# An antibody interface on a Pseudomonas DksA C4-type domain

A tryptophan, set just beyond a histidine and a cysteine, marks the site considered here on a DksA C4-type domain-containing protein from Pseudomonas. Nearby lies a helix rich in acidic side chains. An antibody Fv directed at this surface was edited in successive trials, each compared with the baseline, the best design up to that point. All structures were generated by modelling, and all effects on binding were predicted from them rather than measured.

Target sequence: MLTREQLEQLGEHLRGTCKQIGAAVEELELGNDVDETRLEADLLDVDTELCVHCGWWHEVSELQYSEQEGGGLCEQCCDELGVEFE

Starting Fv: VH: QVQLVQSGGEVKKPGASVKVSCKASGYDFDNMNISWVRQAPGQGLEWMGWIKEFRGTAKYAQKVQGRVSMTIDTHTSTANMELRSLRSDDTAVYYCAKTLPSSPGSKDKKQMLVWGQGTTVTVSS VL: DVVMTQSPLSLPVTLGQPASISCRSSQSKRKKKGKSYISWFQQRPGQSPRRLIYKASNLDSGVPDRFSGSGSGTDFTLKISRVEAEDVGVYYCMQVLQIPRTFGGGTKVEIK

Modelled complex:
Amino acid sequence: MLTREQLEQLGEHLRGTCKQIGAAVEELELGNDVDETRLEADLLDVDTELCVHCGWWHEVSELQYSEQEGGGLCEQCCDELGVEFE
Amino acid sequence: QVQLVQSGGEVKKPGASVKVSCKASGYDFDNMNISWVRQAPGQGLEWMGWIKEFRGTAKYAQKVQGRVSMTIDTHTSTANMELRSLRSDDTAVYYCAKTLPSSPGSKDKKQMLVWGQGTTVTVSS
Amino acid sequence: DVVMTQSPLSLPVTLGQPASISCRSSQSKRKKKGKSYISWFQQRPGQSPRRLIYKASNLDSGVPDRFSGSGSGTDFTLKISRVEAEDVGVYYCMQVLQIPRTFGGGTKVEIK
């Protein structure tokens, strides 16, 4: 379990990259045996969300939910998919 | 600087298979989204399909559905396109292409599409 | 499949003069807000294609601003404000409205 401070550090490290959570956790020395699925959900609390099409990490406000794709999409991915970005 | 380097040209007989590789170099992120486009001699461009590394989805043009497989080897940063049961009308230059942001991680919305150099596949009896 | 029809097939141009290439789609599936999902590509002789325009009017990174795109619905236009020698080649439009993506037949631009 990451502390709030560690989670914020992880979110800052990820935003603007397409790093895997596991790689980022290792680079920041945040421990081992982490639950990446749980961390992905927890990162929403620190304004960090993964685009489900390209795998880049964004601020939550930069993504738009797409029922078609089952998650948040960044504007570039909406453009590539022909999905309206509002 | 990102480059896509494709495998060398090939000559094949009808009924054989071909595998074209597309190696990405000079970029610093893990996820690949690769489109494949071909161009028969003296003809226009034809979209063949697209594969993405993130959550492993591939989509193919109906004309080649059932004969084509697209894969990504993340360890080598290499996309592969295999076309089976070759026919003479599969003779073409095969290109891979990838969309990049102008600056990785940037909120700047400018885009860039990078192309491989092309791989000539000739199918003749 | 969406059919993309380009005109003209061949476009002889004079250096320094404007050029215009048209593309028409067989379907008018417009998204909400009227956005048009058309890309334009340039292929110089002996080279790989290069994207110039995405989403009808946005320039790709590194593309000179003498290129512009416009249009909506089924009719789209690529313009070159002042043709340069390096602009020789074949130009293609492509729809991004649905899978499979489909290209127009191409317009060959040559210097007179």
């Amino acid at each position: 379990m990451l502390t709030r401070e560690q989670l914020e550090q992880l979110g800052e490290h990820l935003r603007g990259t397409c790093k895997q959570i596991g790689a980022a956790v290792e680079e920041l020395e945040l421990g081992n045996d982490v639950d990446e699925t749980r961390l992905e959900a927890d990162l929403l609390d620190v304004d960090t969300e993964l685009c489900v099409h390209c795998g880049w990490w964004h601020e939550v406000s930069e993504l738009q939910y797409s029922e078609q794709e089952g998650g948040g999409l960044c504007e570039q991915c909406c453009d590539e998919l022909g999905v309206e970005f509002e | 600087q990102v480059q896509l380097v494709q495998s060398g040209g090939e000559v094949k007989k009808p009924g054989a298979s071909v595998k074209v590789s597309c190696k990405a170099s000079g970029y610093d992120f893990d996820n690949m989204n690769i489109s494949w486009v071909r161009q028969a001699p003296g003809q226009g461009l034809e979209w063949m399909g697209w594969i993405k590394e993130f959550r492993g989805t591939a989509k193919y043009a109906q004309k080649v559905q059932g004969r084509v497989s697209m894969t990504i080897d993340t360890h080598t940063s290499t996309a592969n396109m295999e076309l089976r049961s070759l026919r003479s009308d599969d003779t073409a230059v095969y290109y891979c292409a990838k969309t990049l942001p102008s600056s990785p991680g940037s909120k700047d919305k400018k885009q860039m599409l990078v192309w491989g150099q092309g791989t000539t596949v000739t199918v003749s009896s | 499949d969406v059919v993309m029809t380009q005109s003209p097939l061949s476009l002889p141009v004079t250096l320094g003069q404007p050029a215009s290439i048209s593309c028409r789609s067989s379907q008018s599936k417009r998204k909400k807000k009227g956005k048009s999902y058309i890309s334009w590509f340039q292929q110089r002789p002996g080279q790989s294609p290069r994207r110039l325009i995405y989403k009808a009017s946005n320039l790709d990174s590194g593309v000179p601003d003498r290129f512009s795109g416009s249009g909506s619905g089924t009719d789209f236009t690529l313009k070159i404000s002042r043709v340069e020698a390096e602009d020789v080649g074949v130009y293609y439009c492509m729809q991004v409205l649905q899978i499979p993506r489909t290209f127009g037949g191409g317009t060959k631009v040559e210097i007179k």

Numbering is sequential along each chain and follows no antibody scheme. Binder residues are labelled heavy-chain or light-chain, and all others belong to the target.

## The heavy-chain loops around Gln76 and His53

The first trial introduced heavy-chain Ser102→His in CDR-H3, where the serine had no persistent contact with the target. The resulting interface was predicted to be more stable, and the edit was kept. The histidine lay against Gln76 and hydrogen-bonded to it through both backbone and side chain, while heavy-chain Gly105 gained a backbone bond to Glu62. A longer polar residue probably helped the loop reach the helix.

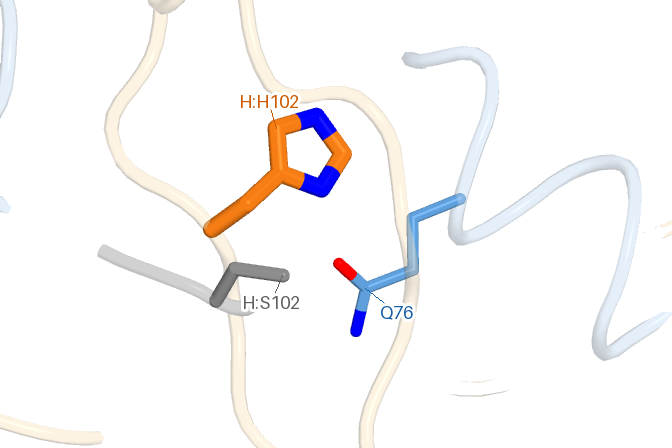
Heavy-chain Ser102→His beside Gln76, with the earlier binder overlaid on the new pose, the old side chain gray, the new one orange and the target blue. The close-ups each come from a single predicted structure, whose polar contacts are dashed; the discussion ignores those that don't recur across predictions.

Heavy-chain Phe54→Trp enlarged a CDR-H2 ring that rested on Leu50 and the stretch from Val52 to Gly55. This binder was expected to hold the target far less well than the baseline and was dropped. No reliable pose emerged, so its contacts could not be described. The indole may have been too large for the space the phenyl ring occupied.

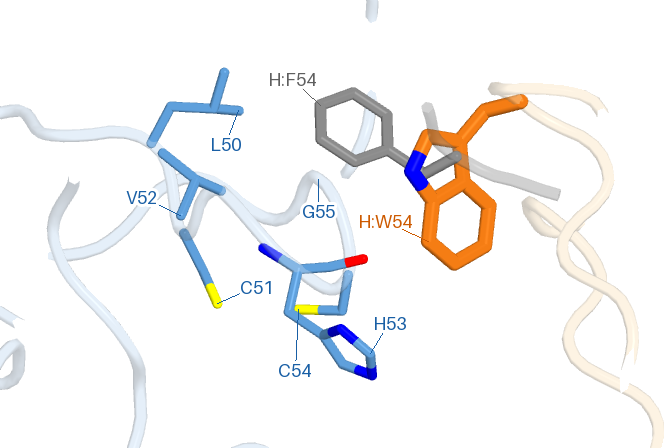
Heavy-chain Phe54→Trp, overlaid on the earlier pose beside Leu50 through Gly55.

Heavy-chain Phe29→Tyr added a hydroxyl to a CDR-H1 residue that only grazed Cys18 and Trp56. Predicted affinity rose greatly, and this variant became the baseline. The tyrosine itself merely brushed Cys18, but heavy-chain Asn31 exchanged a hydrogen bond to the Cys54 backbone for bonds to the backbones of Val52 and His53, and settled against His53. The benefit was plausibly indirect, arising from how the loop sat.

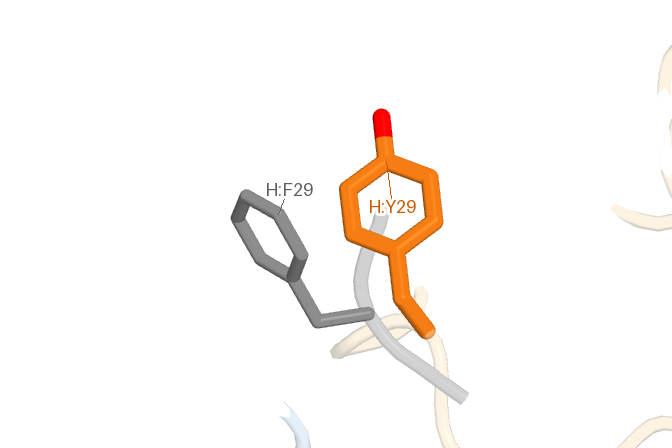
Heavy-chain Phe29→Tyr in overlay, with no target residue near enough to draw.

The next trial evaluated heavy-chain Gln111→Arg, replacing a CDR-H3 amide bonded to the Gln76 backbone. The result was modelled as a much looser binder and was set aside. Arginine lay against Gln76 and formed a salt bridge with Asp79, but heavy-chain Asn31 lost its hold on Val52 and His53. The added charge pair apparently could not offset the disturbance elsewhere.

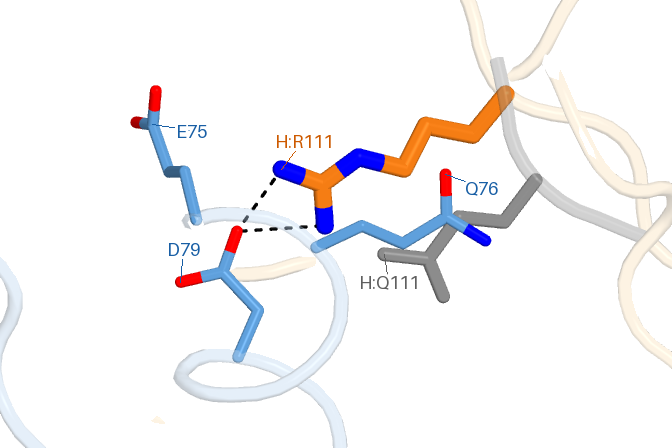
Heavy-chain Gln111→Arg with Glu75, Gln76 and Asp79.

Heavy-chain Asn33→Asp placed a charge on a CDR-H1 residue that touched His53 and hydrogen-bonded to both its backbone and its side chain. The complex was predicted to form far less readily, so asparagine stayed. Aspartate made no lasting contact, the pose shifted, and heavy-chain Asn31 again released Val52 and His53. Although similar in shape, a carboxylate cannot donate hydrogen bonds as an amide does, which probably mattered here.

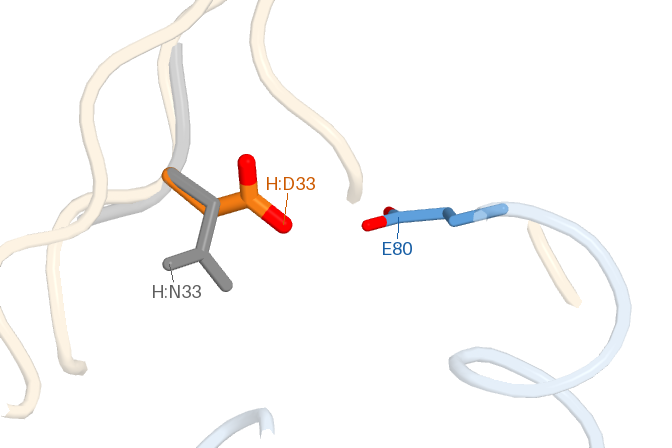
Heavy-chain Asn33→Asp with Glu80, the earlier binder overlaid on the new pose.

## Along the acidic helix

Light-chain Lys55→Arg altered the CDR-L2 residue that lay against Asp79 and paired with its charge. The modelled interface was less stable, and lysine was retained. Arginine preserved both the packing and the salt bridge, and light-chain Lys32 even gained a salt bridge to Glu86. These contacts did not explain the decline.

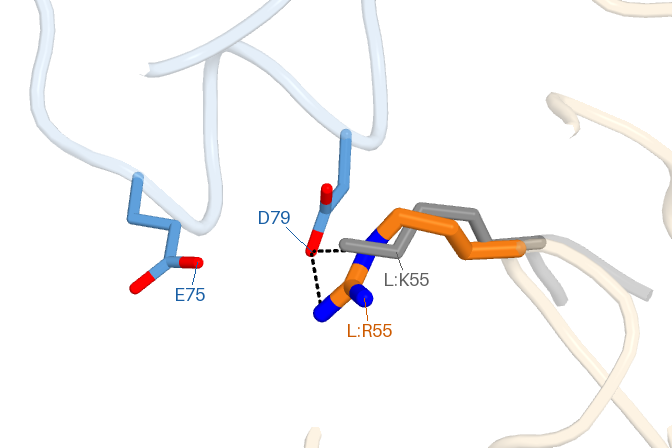
Light-chain Lys55→Arg with Glu75 and Asp79.

Heavy-chain Pro101→Tyr replaced a CDR-H3 proline resting on Cys54 and Trp56. The variant was predicted to grip the target better than the baseline and was carried forward. Tyrosine fitted against His53, Cys54, Gln76, Cys77 and Glu80, hydrogen-bonded to His53 and Glu80, and bonded to Trp56 through its own backbone. A broad ring with a polar tip seemed well suited to spanning the gap between the His53 loop and the helix.

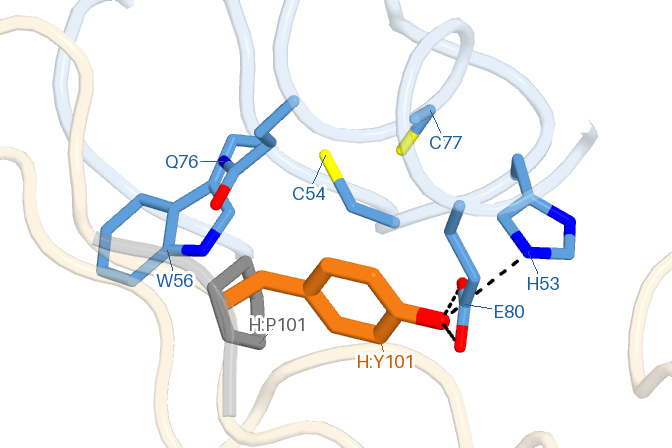
Heavy-chain Pro101→Tyr among His53, Cys54, Trp56, Gln76, Cys77 and Glu80.

## The surface around Trp56 and Cys18

Heavy-chain Pro104→Ser changed another CDR-H3 proline, this one nestled against Gly16, Trp56 and His58. Computed affinity fell sharply, and the edit was discarded. Serine found no regular partner, and heavy-chain Asn31 lost its contacts with Val52 and His53. The proline ring probably supplied both a nonpolar surface and a restraint on the loop's shape.

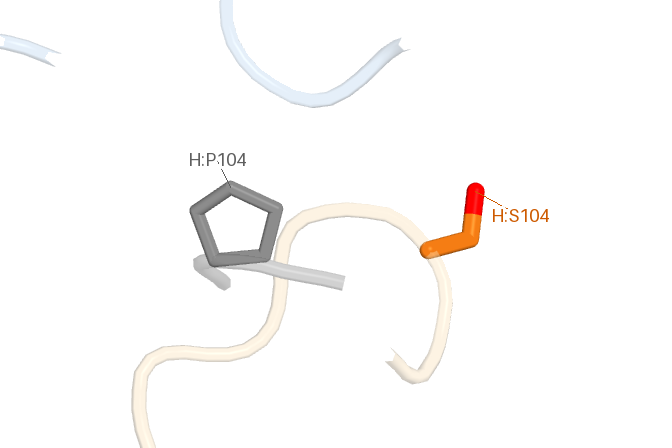
Heavy-chain Pro104→Ser in overlay, with no target residue within drawing range.

Heavy-chain Asp30→Trp was evaluated at a CDR-H1 position that only skimmed Cys18, Cys54 and Trp56. It gave a looser predicted binder than the baseline and was not kept. The indole did settle against Cys18, but that contact may have been worth less than the small acidic side chain it replaced.

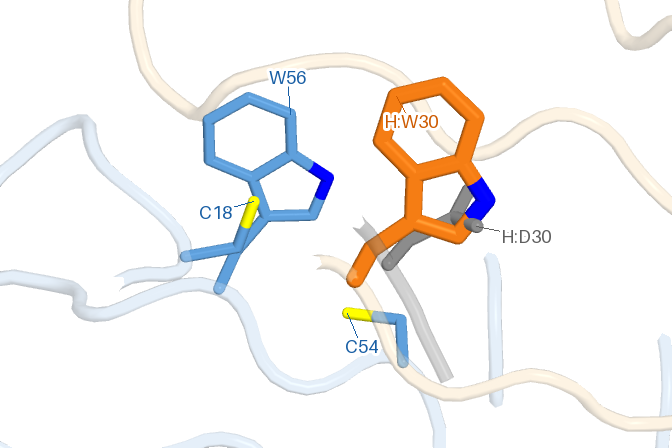
Heavy-chain Asp30→Trp with Cys18, Cys54 and Trp56.

Heavy-chain Asp30→Lys reversed the charge of the same lightly engaged aspartate. The complex was expected to form less readily, leaving the baseline unchanged. Lysine reached Gly55 but made no salt bridge. The target's overall acidity apparently did not make a positive charge useful at this spot.

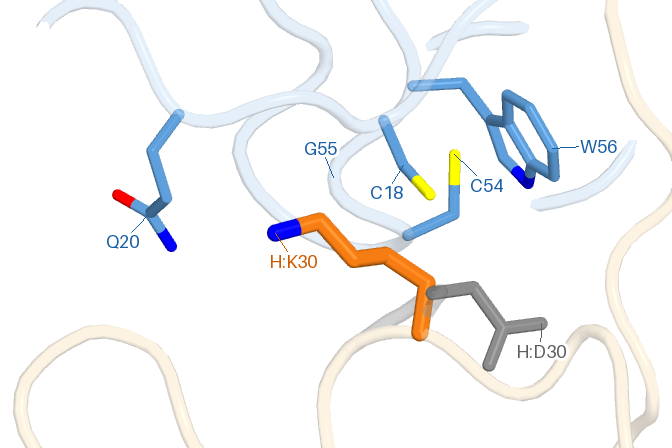
Heavy-chain Asp30→Lys with Cys18, Gln20, Cys54, Gly55 and Trp56.

## The contacts with Glu80

Heavy-chain Thr99→Ser removed a methyl group from a CDR-H3 residue that both touched and hydrogen-bonded to Glu80. The interface was predicted to be about as stable as before, and the baseline kept threonine. Serine lost the packing but preserved the bond, suggesting that the methyl contributed little.

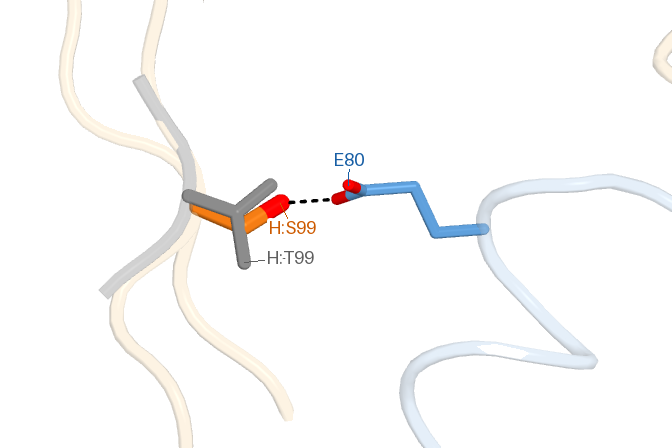
Heavy-chain Thr99→Ser beside Glu80.

Heavy-chain Tyr101→Phe took the hydroxyl from the ring lying between loop and helix, where it had bonded to His53 and Glu80. This binder was modelled as holding the target less well than the baseline, so tyrosine remained. Phenylalanine kept the same packing partners and the backbone bond to Trp56, but both side-chain bonds disappeared. Bonds from heavy-chain Asn33 to His53 and from light-chain Arg101 to the Glu80 backbone were also lost. The hydroxyl therefore appeared to support a wider polar network.

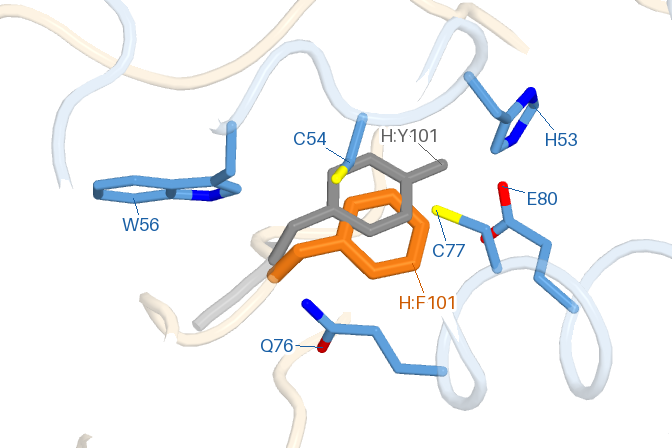
Heavy-chain Tyr101→Phe among His53, Cys54, Trp56, Gln76, Cys77 and Glu80.

Heavy-chain Thr99→Gly removed the whole threonine side chain facing Glu80. The edit reduced predicted affinity and was not adopted. Glycine had no consistent contact, and neighbouring interactions rearranged, with heavy-chain His102 losing its packing and backbone bond to Gln76. Read alongside the serine variant, this pointed to the hydroxyl as the useful feature, although glycine's flexibility may also have contributed.

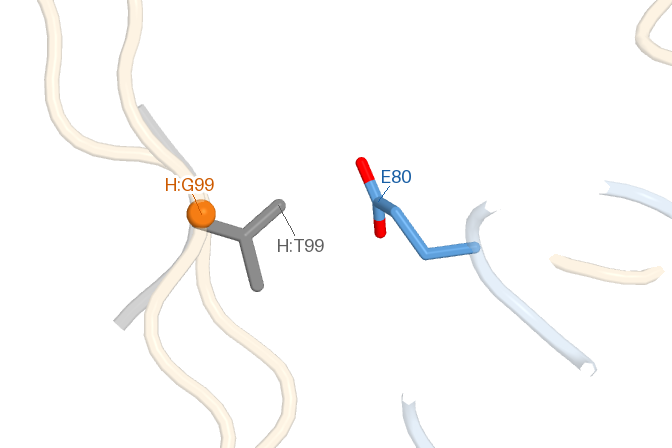
Heavy-chain Thr99→Gly beside Glu80.

## The flanks of Trp56 and His53

Heavy-chain Asp30→Glu lengthened the acid at the fringe of Cys18, Cys54 and Trp56. The resulting binder was computed to be about as tight as the baseline, which retained aspartate. Glutamate gained a hydrogen bond to Trp56, while heavy-chain Tyr101 lost its backbone bond to that residue. Given the tryptophan and lysine results, negative charge seemed to matter more here than exact length.

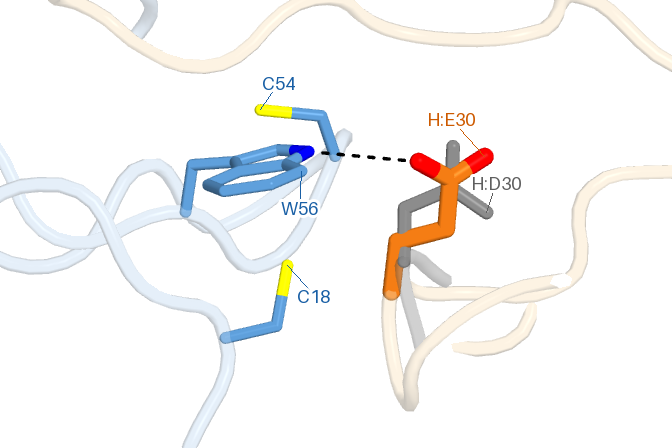
Heavy-chain Asp30→Glu with Cys18, Cys54 and Trp56.

Heavy-chain Ser103→Val put a branched, nonpolar group where a CDR-H3 serine lay against Trp56. The complex was predicted to form much less readily, and serine stayed. Valine still touched Trp56, so the local contacts offered little explanation. Heavy-chain Asn31, however, lost its contacts with Val52 and His53, suggesting that the extra bulk may have changed how the loops sat.

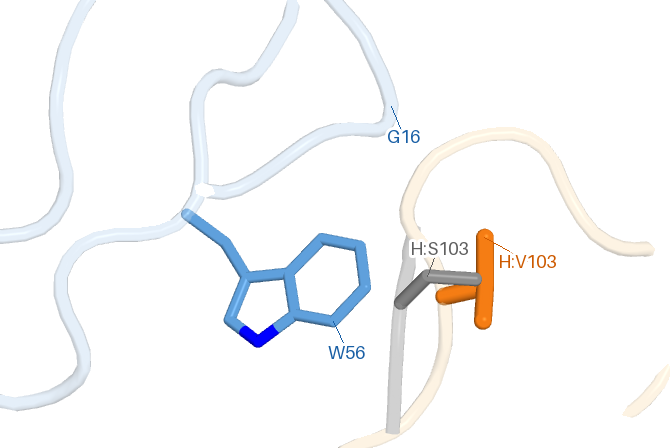
Heavy-chain Ser103→Val with Gly16 and Trp56.

Heavy-chain Asn33→Gly removed the amide that lay against His53 and hydrogen-bonded to it. The modelled interface was far less stable, and the edit was rejected. Glycine did not engage the target, and heavy-chain Asn31 traded Val52 and His53 for its earlier bond to Cys54. Heavy-chain Trp50 and heavy-chain Lys52 picked up contacts with His53, apparently without compensating. Together with the aspartate variant, this implied a need for the amide itself.

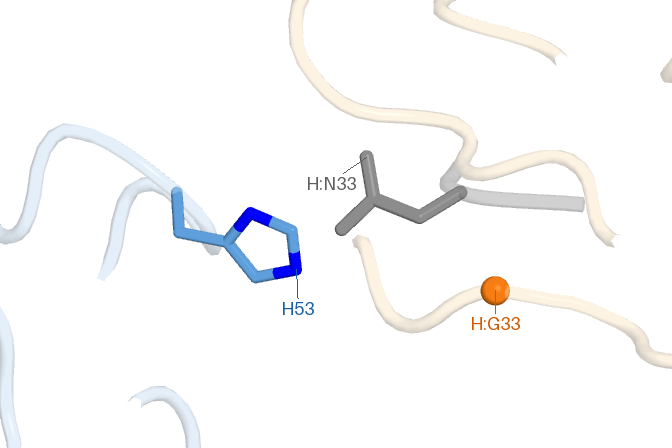
Heavy-chain Asn33→Gly beside His53.

## The interface as a whole

The best design combined heavy-chain Phe29→Tyr + Pro101→Tyr + Ser102→His. It was predicted to bind far better than the starting Fv, and its interface was modelled with confidence.

Final Fv: VH: QVQLVQSGGEVKKPGASVKVSCKASGYDYDNMNISWVRQAPGQGLEWMGWIKEFRGTAKYAQKVQGRVSMTIDTHTSTANMELRSLRSDDTAVYYCAKTLYHSPGSKDKKQMLVWGQGTTVTVSS VL: DVVMTQSPLSLPVTLGQPASISCRSSQSKRKKKGKSYISWFQQRPGQSPRRLIYKASNLDSGVPDRFSGSGSGTDFTLKISRVEAEDVGVYYCMQVLQIPRTFGGGTKVEIK

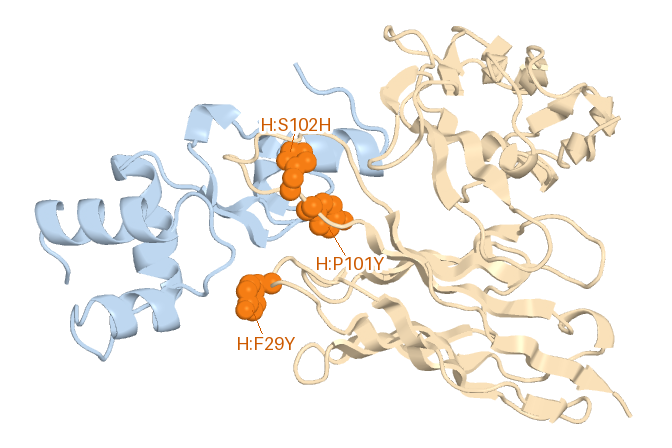
The final complex, with the target pale blue, the binder pale orange and the side chains that differ from the start shown as orange spheres.

The predictions favored a binder that held the His53 loop and the acidic helix together. Heavy-chain Tyr101 joined them with its ring and hydroxyl, while the amides of heavy-chain Asn31 and heavy-chain Asn33 engaged the loop, probably helped indirectly by heavy-chain Tyr29. Along the helix, the preferred partners were heavy-chain His102 for Gln76, a small hydroxyl-bearing residue at heavy-chain position 99 for Glu80, and light-chain Lys55 rather than arginine for Asp79. Near Trp56, the models favored heavy-chain Ser103, heavy-chain Pro104 and an acid at heavy-chain position 30.

The predictions argued against tryptophan at heavy-chain position 54, valine at heavy-chain position 103, arginine at heavy-chain position 111, and removing the polar groups directed at His53 and Glu80. Every large predicted loss with an interpretable pose also separated heavy-chain Asn31 from Val52 and His53, so preserving that arrangement appeared more valuable than adding a contact elsewhere.